The starting design is a 69-residue minibinder set against a bacterial tRNA-binding protein.

Target sequence: MESDSENVIPSSTGEEAGPLGTTLRVGTVRSCRPNQHARRPAWVLEIDLGPHGVRTTSAQLTDRYPAEDLIGRQVVVATNLGVKRIAGIKSEVLVLGVAGPEQATILLQPAEVVPDGGLVH

Starting binder: QNLLKISSMDGKLEKTFSSVDDAVEFVLGYDGDFIGTYLGKTETFSENTLPEIEKEMFLDFMKEAEEAQ

Folding the sequences together gives this model.
């Protein structure tokens, strides 16, 4: 039985802080279009994080995920790693995945639908 | 003086610019990520693409940094 301090992140007002100092949240992909100027094929995603707003990112997911498979899907994103500008796209979040067959990225998802913006513990 | 600084990811190369067009020319053809710094704000930029797109990215970044002052 712990004192619950580890279950309650000490910086309860530290919105960006997660279990390992990385803030991970679930969001729903609301739009998906090609990053037309990217050298490597990539999707531009608008990801709804509920009360934390909609965020844009460029992600190299075209090998396994056609756009229609992404729209409406919940994904896990890191929100506190800073901005990266990719071929004209301001990437505000990083979509998490794991290397799969042929070096394709396989997305991480919640096992069941959860509220958008939900913090990963 | 408001200067745009461009840095390599390993930190070994840095150069400052008073002209966005010169910064674009400097990064043109560079294959890799780099760091832009302006008015104390820092962001990572992907490998360049078209000069006009790169210029728009620098100008947007600089404008956002100015608005945050």
């Amino acid at each position: 039985m712990e004192s619950d301090s580890e279950n309650v992140i000490p910086s309860s007002t530290g919105e960006e802080a997660g279990p390992l100092g990385t803030t991970l949240r679930v969001g729903t992909v609301r739009s998906c279009r090609p990053n037309q100027h990217a050298r490597r094929p990539a999707w531009v995603l608008e990801i709804d994080l509920g009360p934390h707003g909609v965020r844009t990112t460029s992600a190299q997911l075209t090998d396994r995920y056609p756009a229609e498979d992404l729209i409406g899907r919940q994904v896990v994103v890191a929100t506190n790693l800073g901005v990266k500008r990719i071929a004209g796209i301001k990437s505000e979040v990083l979509v998490l995945g794991v290397a799969g067959p042929e070096q394709a990225t396989i997305l991480l998802q919640p096992a069941e639908v959860v509220p958008d913006g939900g913090l990963v513990h | 003086q408001n200067l745009l600084k461009i840095s390599s990811m390993d930190g070994k190369l840095e150069k400052t610019f008073s002209s966005v067009d010169d910064a674009v020319e400097f990064v043109l053809g560079y294959d890799g990520d780099f760091i832009g710094t302006y008015l104390g704000k820092t962001e990572t930029f992907s490998e360049n693409t078209l000069p006009e797109i790169e210029k728009e990215m620098f100008l947007d970044f600089m404008k956002e940094a100015e608005e945050a002052q």

Every structure here, and every gain or loss in binding, comes from computation and has not been checked by measurement.

The binder lays its fourth strand alongside a target strand, with T44 and S46 making backbone hydrogen bonds to target R85, and T44 another to target V83. Binder E43 and E64 form salt bridges with that arginine, while F45, M57 and F61 rest against it. Binder E64 also pairs with target K90, and binder D33 with target K84. Nearby, the binder loop from E47 to T49 meets target H37 and R39, binder D31 pairs with R39, and binder I53 lies against target H37 and A87.

This design is our first reference. Each step is made on the reference, the best design so far, and judged against it.

Problem: True or false: with F to S at position 45, the binder no longer binds as well as the reference.

Solution: True, it is predicted to bind less well. On the fourth strand, F45 lays its ring against target R85. Serine is probably too small to supply that surface, and the variant cannot be placed reliably on the target. We keep F45.

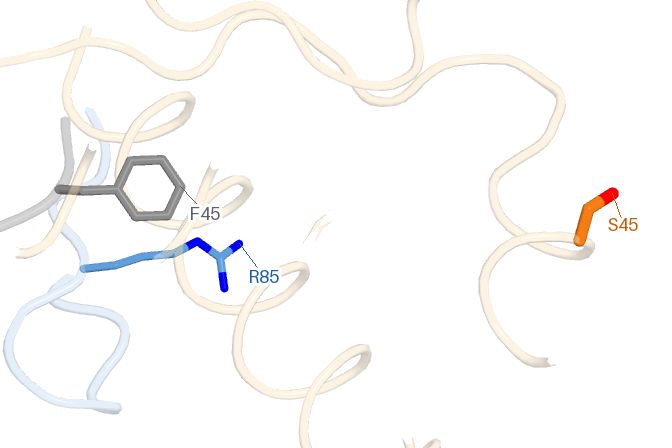
F to S at position 45 is laid onto the earlier pose, with the old side chain gray, the new one orange and target R85 blue. These views use one predicted model apiece and draw its polar contacts as dashes; the discussion ignores those that don't recur across predictions.

Problem: Assess whether M to Y at position 57 is likely to gain or lose affinity.

Solution: It is predicted to lose affinity. From the second helix, M57 fits against target R85, A87 and G88. With tyrosine, no dependable pose emerges, perhaps because a rigid ring fits this turn less easily than a flexible chain. The reference stands.

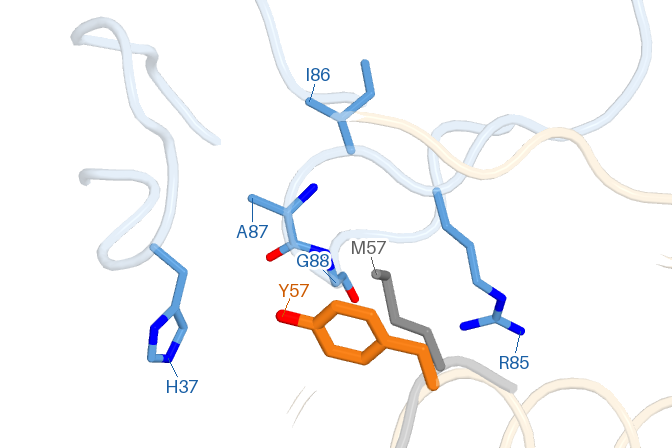
M to Y at position 57 appears with target H37 and R85 through G88.

Problem: Tell me plainly whether N to D at position 48, with L to E at position 50, helps or harms binding.

Solution: It helps, and the predicted gain is large. In the binder loop, N48 hydrogen bonds to target R39, while L50 only grazes target H37. The new D48 bonds to the backbone of target R39 and R40, lies against both, and forms a salt bridge with R40. E50 makes a backbone hydrogen bond with H37 and rests against H37 and R39. Binder T49 gains bonds to target R39 and A87, though binder D31 loses its salt bridge.

Acidic side chains plausibly suit this arginine-rich loop, but we cannot divide the credit between the swaps. Both enter the new reference.

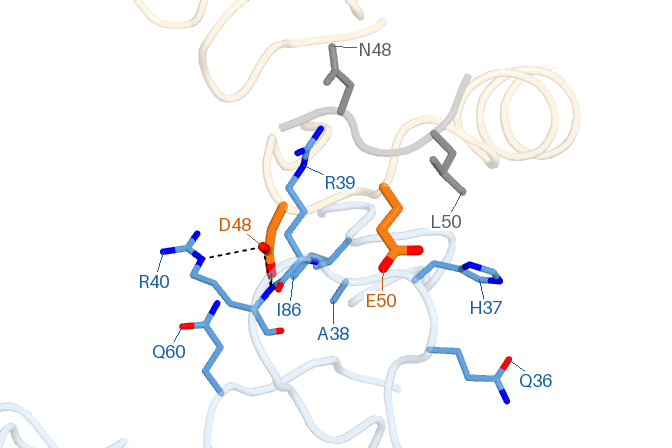
N to D at position 48 and L to E at position 50 appear with target H37, R39, R40 and Q60, the old binder laid onto the new pose.

Problem: True or false: with E to D at position 43 and S to Y at position 46, binding falls below that of the reference.

Solution: True, it is predicted to fall far below. Binder E43 touches target V83 and pairs with R85, while S46, just past the strand, bonds to the R85 backbone and touches target I86. The variant has no trustworthy placement. A shorter acid or a bulky ring could each disturb the strand pairing, and neither is kept.

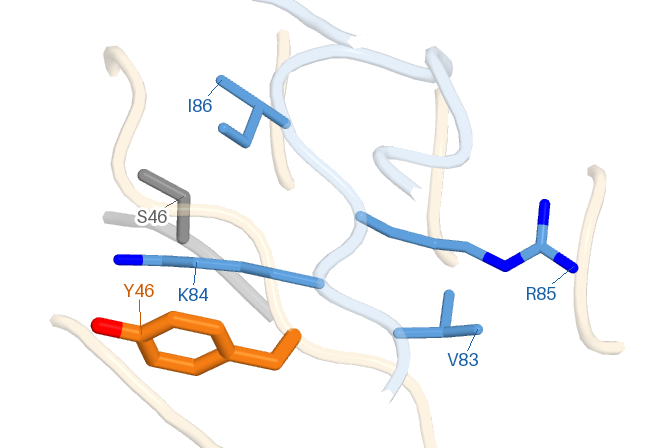
S to Y at position 46 is laid onto the earlier pose beside target V83 through I86.

Problem: Is M to E at position 57 likely to gain or lose affinity for the target?

Solution: A gain is predicted. Methionine rests against target R85 and G88. Glutamate keeps the G88 contact and adds hydrogen bonds to the backbone of target A87 and G88. A carboxylate accepts hydrogen bonds well, which may explain the gain even though binder D48 gives up some bonds to the target loop. E57 joins the reference.

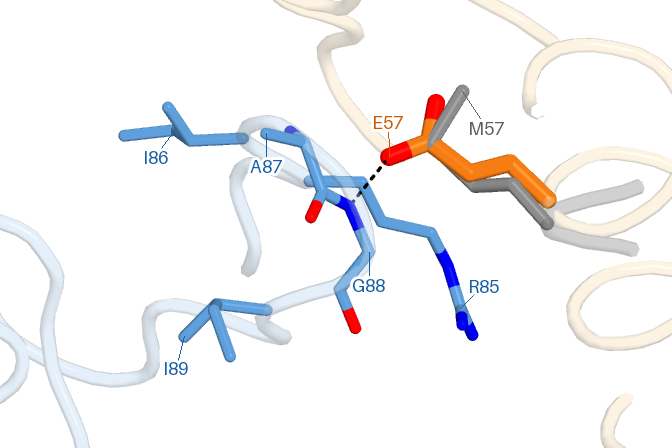
M to E at position 57 is shown with target R85 through I89.

Problem: Does E to Q at position 43, together with F to W at position 45, help or harm binding?

Solution: It harms predicted binding greatly. Both original strand residues engage target R85, one by charge and one with its ring. Glutamine removes the charge and tryptophan enlarges the ring, but the resulting pose is too uncertain to show which matters. We discard both.

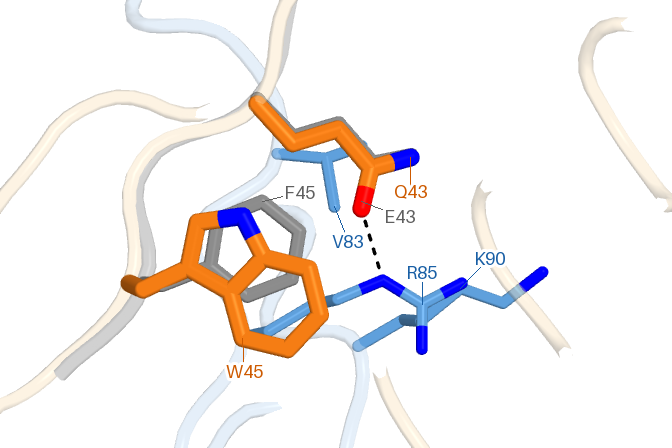
E to Q at position 43 and F to W at position 45 appear with target V83, R85 and K90.

Problem: True or false: E to Y at position 47, with D to W at position 48, weakens binding.

Solution: True, the computed binding is much weaker. Both loop acids form salt bridges with target R40, and D48 also hydrogen bonds to target R39 and Q60. With two aromatics there, the model finds no convincing fit. Lost charge and added bulk are both plausible causes, and the acids stay.

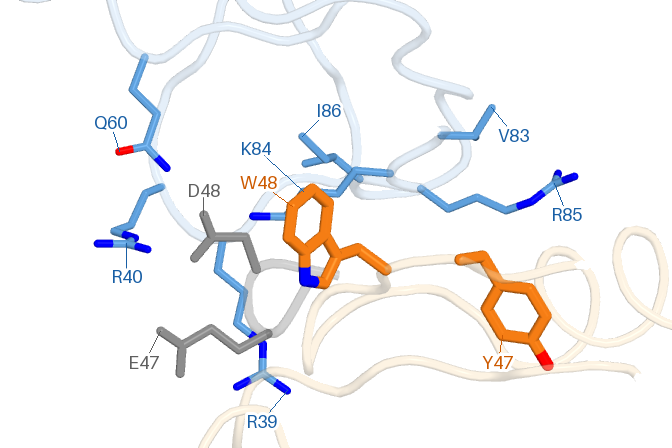
E to Y at position 47 and D to W at position 48 are laid onto the earlier pose, with target residues including R39, R40 and Q60.

Problem: Assess whether D to L at position 48, with E to L at position 64, is likely to raise or lower affinity.

Solution: Affinity is expected to drop sharply. L48 loses aspartate's links to target R40 and Q60 and only brushes R39, A87 and G88. On the second helix, L64 still touches target K90 but cannot form glutamate's salt bridges to K90 and R85. The binder shifts, perhaps because it loses charge pairing at two separate sites. Neither swap is retained.

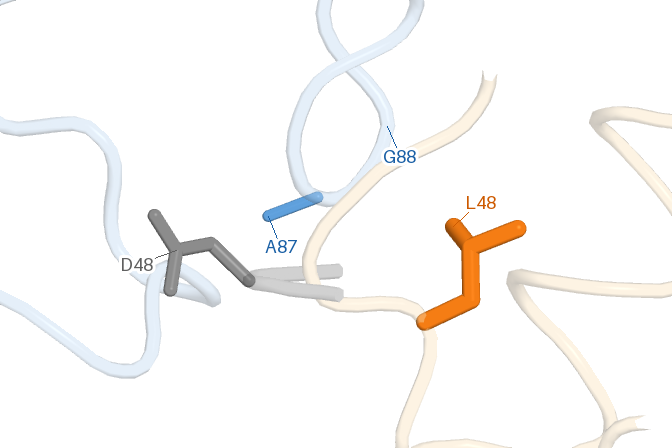
D to L at position 48 appears with target A87 and G88, the old binder laid onto the new pose.

Problem: Tell me plainly whether E to D at position 43, by itself, helps or harms.

Solution: It harms, by a large predicted margin. Glutamate lies along target V83 and reaches R85, whereas the aspartate variant cannot be placed with confidence. The charge is the same and the chain is one carbon shorter, so reach appears to matter. This swap may also have been enough to cause the earlier loss alongside Y46. We keep E43.

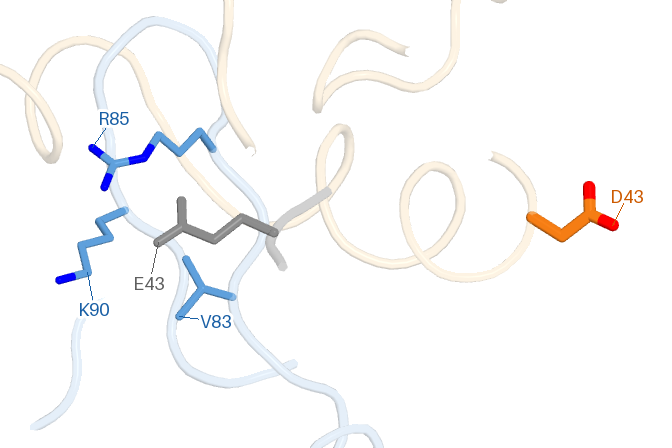
E to D at position 43 is laid onto the earlier pose near target V83, R85 and K90.

Problem: True or false: with E to A at position 57, the binder holds the target less well than the reference does.

Solution: True, according to the prediction. Alanine makes only faint contact with target R85, and its methyl group cannot replace glutamate's hydrogen bonds to target A87 and G88. That supports the idea that those bonds are useful, and E57 remains.

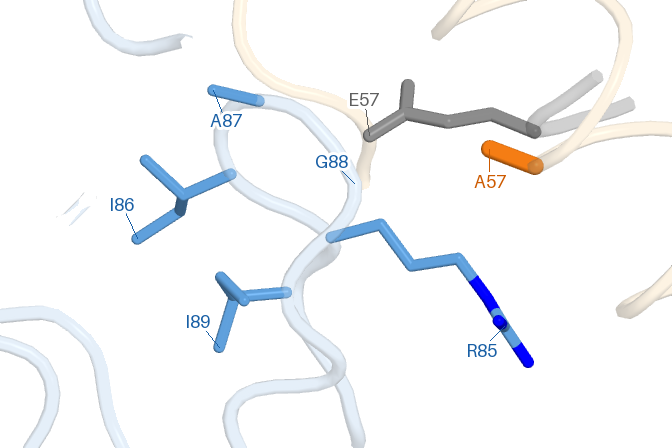
E to A at position 57 is shown with target R85 through I89.

Problem: Would you expect D to Q at position 33 to gain or lose affinity?

Solution: A large loss is predicted. This loop aspartate forms a salt bridge with target K84, where glutamine manages only a hydrogen bond. Elsewhere, binder E50 loses its backbone bond to target H37. A neutral amide seems a poor substitute for a charge beside this lysine, so D33 stays.

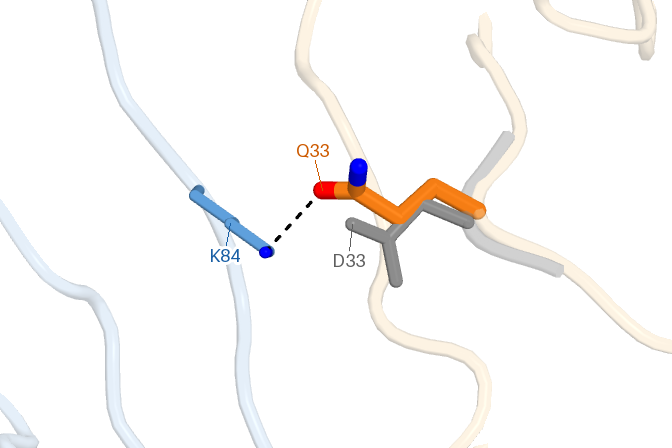
D to Q at position 33 appears beside target K84.

Problem: Does D to L at position 48, on its own, help or harm binding?

Solution: It harms modelled binding. Leucine merely skims target R39, giving up the backbone bond there, the salt bridge to target R40 and the hydrogen bond to target Q60. The binder shifts, and a new salt bridge from binder D60 to target R85 apparently does not compensate. The loss is smaller than when position 64 also becomes leucine, suggesting that E64 makes its own contribution. We keep D48.

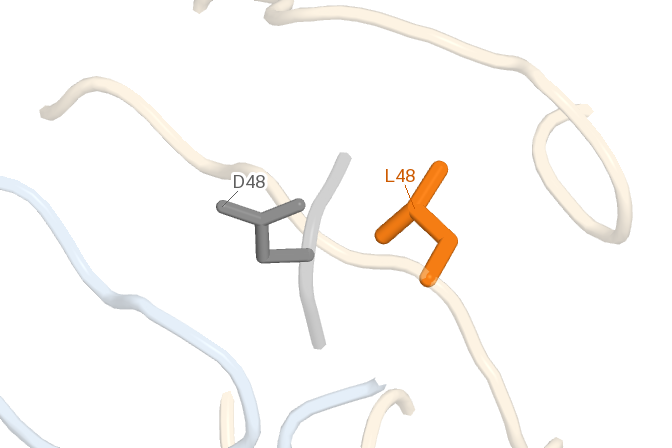
D to L at position 48 is shown with the old binder laid onto the new pose and no target residue close enough to draw.

Problem: True or false: E to L at position 57, with F to Y at position 61, leaves the binder weaker than the reference.

Solution: True, it is predicted to be far weaker. On the second helix, E57 bonds to the backbone of target A87 and G88, while F61 hardly reaches target R85. Leucine's side chain cannot make such bonds, but without a reliable pose we cannot rule out a cost from tyrosine too. Both are dropped.

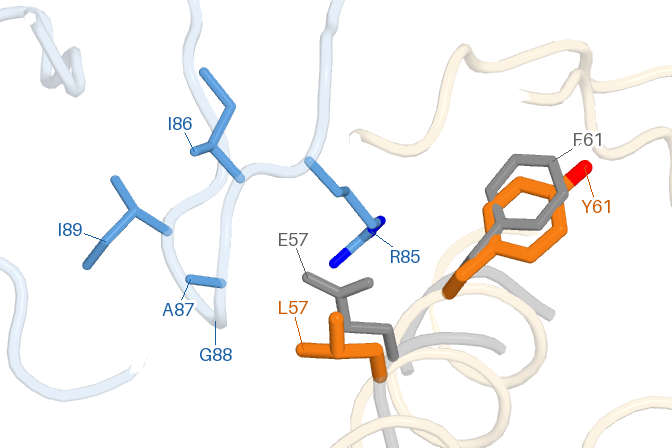
E to L at position 57 and F to Y at position 61 appear with target R85 through I89.

Problem: Assess whether D to Q at position 33, with F to W at position 61, is likely to gain or lose affinity.

Solution: It is expected to lose a great deal. W61 makes fuller contact with target R85 than phenylalanine does, but Q33 only leans on target K84, without the salt bridge. Binder T44 also loses its backbone bond to target V83. Q33 alone already carries a large predicted cost, and the bigger ring does not rescue it. The reference is unchanged.

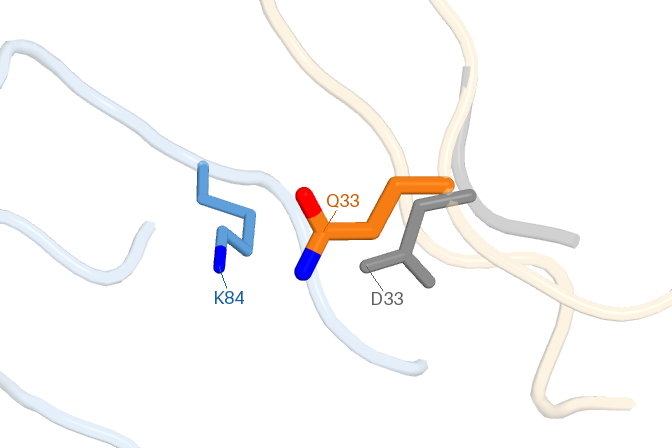
D to Q at position 33 is drawn with target K84.

Problem: Tell me plainly whether F to I at position 45, with E to Y at position 47, helps or harms.

Solution: It harms, heavily in the prediction. Isoleucine keeps little of the ring's contact with target R85. Tyrosine trades the salt bridge with target R40 for a hydrogen bond to R39, and binder T49 and E50 lose their bonds to the target backbone. Either swap could be responsible, and neither goes forward.

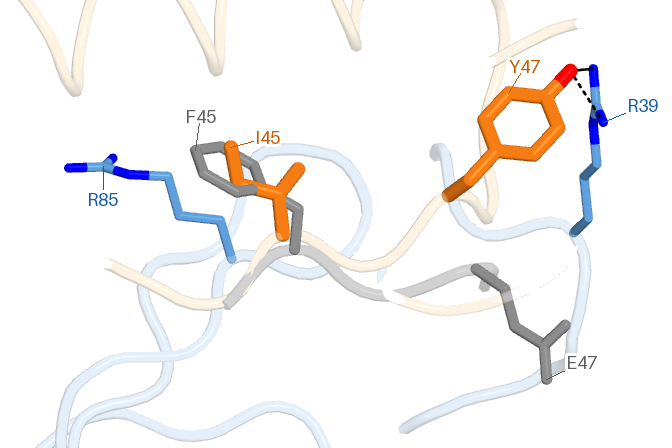
F to I at position 45 and E to Y at position 47 appear with target R39 and R85, the old binder laid onto the new pose.

Problem: True or false: with T to Y at position 49, the binder no longer binds as well.

Solution: True, the modelled binding is weaker. Threonine sits against target A87 and bonds to its backbone. Tyrosine engages target R39 instead, while binder D48 loses its backbone bond to R39 and binder E47 switches from target R40 to R39. The larger residue seems to unsettle its loop neighbours, so we keep T49.

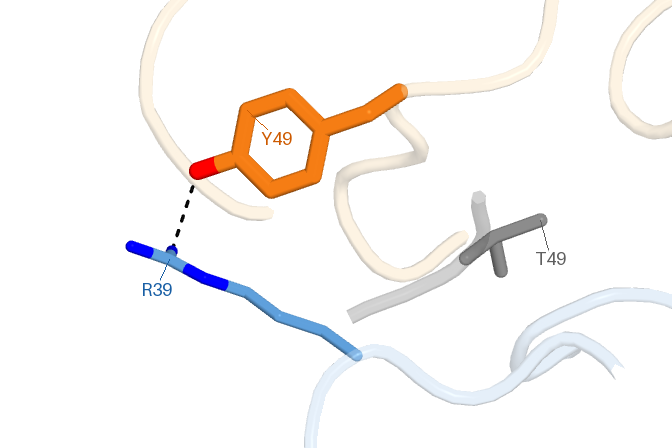
T to Y at position 49 appears with target R39, the old binder laid onto the new pose.

Problem: Is E to Y at position 54 likely to gain or lose affinity?

Solution: It is predicted to gain affinity. Neither residue at this second-helix position keeps a consistent hold on the target. Elsewhere, binder E47 exchanges its salt bridge with target R40 for a backbone hydrogen bond to R39, and binder P51 and E64 lose some packing. These contacts do not explain the gain. Y54 joins the reference.

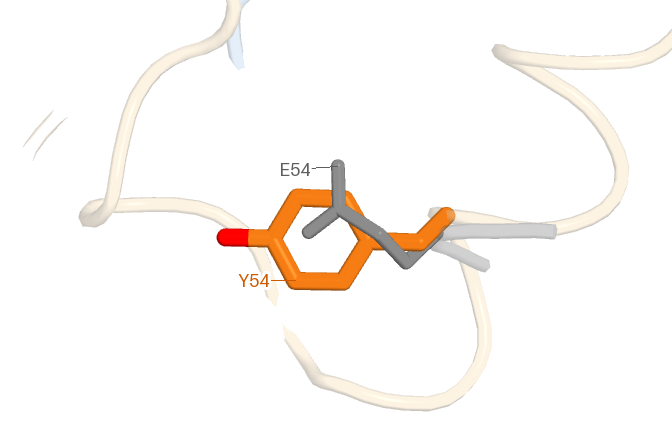
E to Y at position 54 is shown with no target residue close enough to draw.

Problem: Does E to N at position 57, with D to N at position 60, help or harm binding?

Solution: It harms, and the computed loss is large. The shorter N57 still touches target R85 and bonds to the A87 backbone, but loses target G88. Binder position 60, on the same helix, only grazes R85 before and after. Each swap removes a negative charge near a basic surface, so both may contribute, and neither is kept.

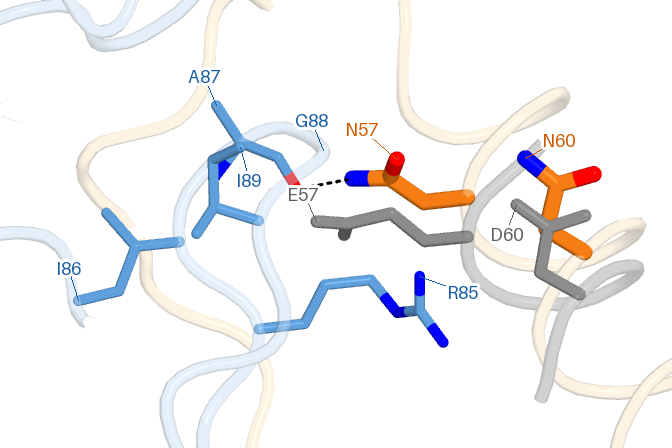
E to N at position 57 and D to N at position 60 appear with target R85 through I89.

The best design overall carries N to D at position 48, L to E at position 50, E to Y at position 54 and M to E at position 57. It is predicted to bind far better than the start, and its interface is modelled with confidence.

Final binder: QNLLKISSMDGKLEKTFSSVDDAVEFVLGYDGDFIGTYLGKTETFSEDTEPEIYKEEFLDFMKEAEEAQ

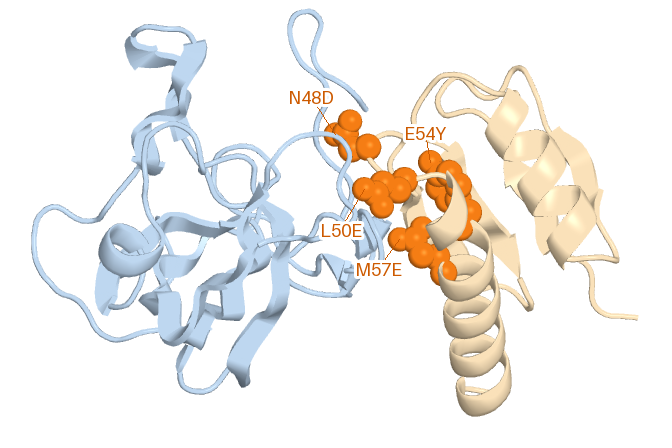
The whole final complex shows the target in pale blue and the binder in pale orange, with side chains that differ from the start as orange spheres.

What, then, does this target want? The predictions favor a strand paired with target V83 to R85 through binder T44 and S46, surrounded by acids of suitable reach. On the binder, that means aspartate at 33 for target K84, glutamate at 43 for target R85, and glutamate at 64 for target R85 and K90. They also favor phenylalanine at 45 against R85, and glutamate at 57 to meet the backbone of target A87 and G88.

In the binder loop, the favored arrangement has D48 facing target R39, R40 and Q60, a small T49 against target A87, and E50 beside target H37, with binder I53 resting on both A87 and H37. Tyrosine at 54 is favored for reasons the contacts leave open.

The predictions argue against neutralizing the acids at 33, 48 and 57, shortening E43, giving up the ring at 45, or putting tyrosine at 49 or 57. Negative charge appears to suit this basic surface, provided each side chain can reach its partner.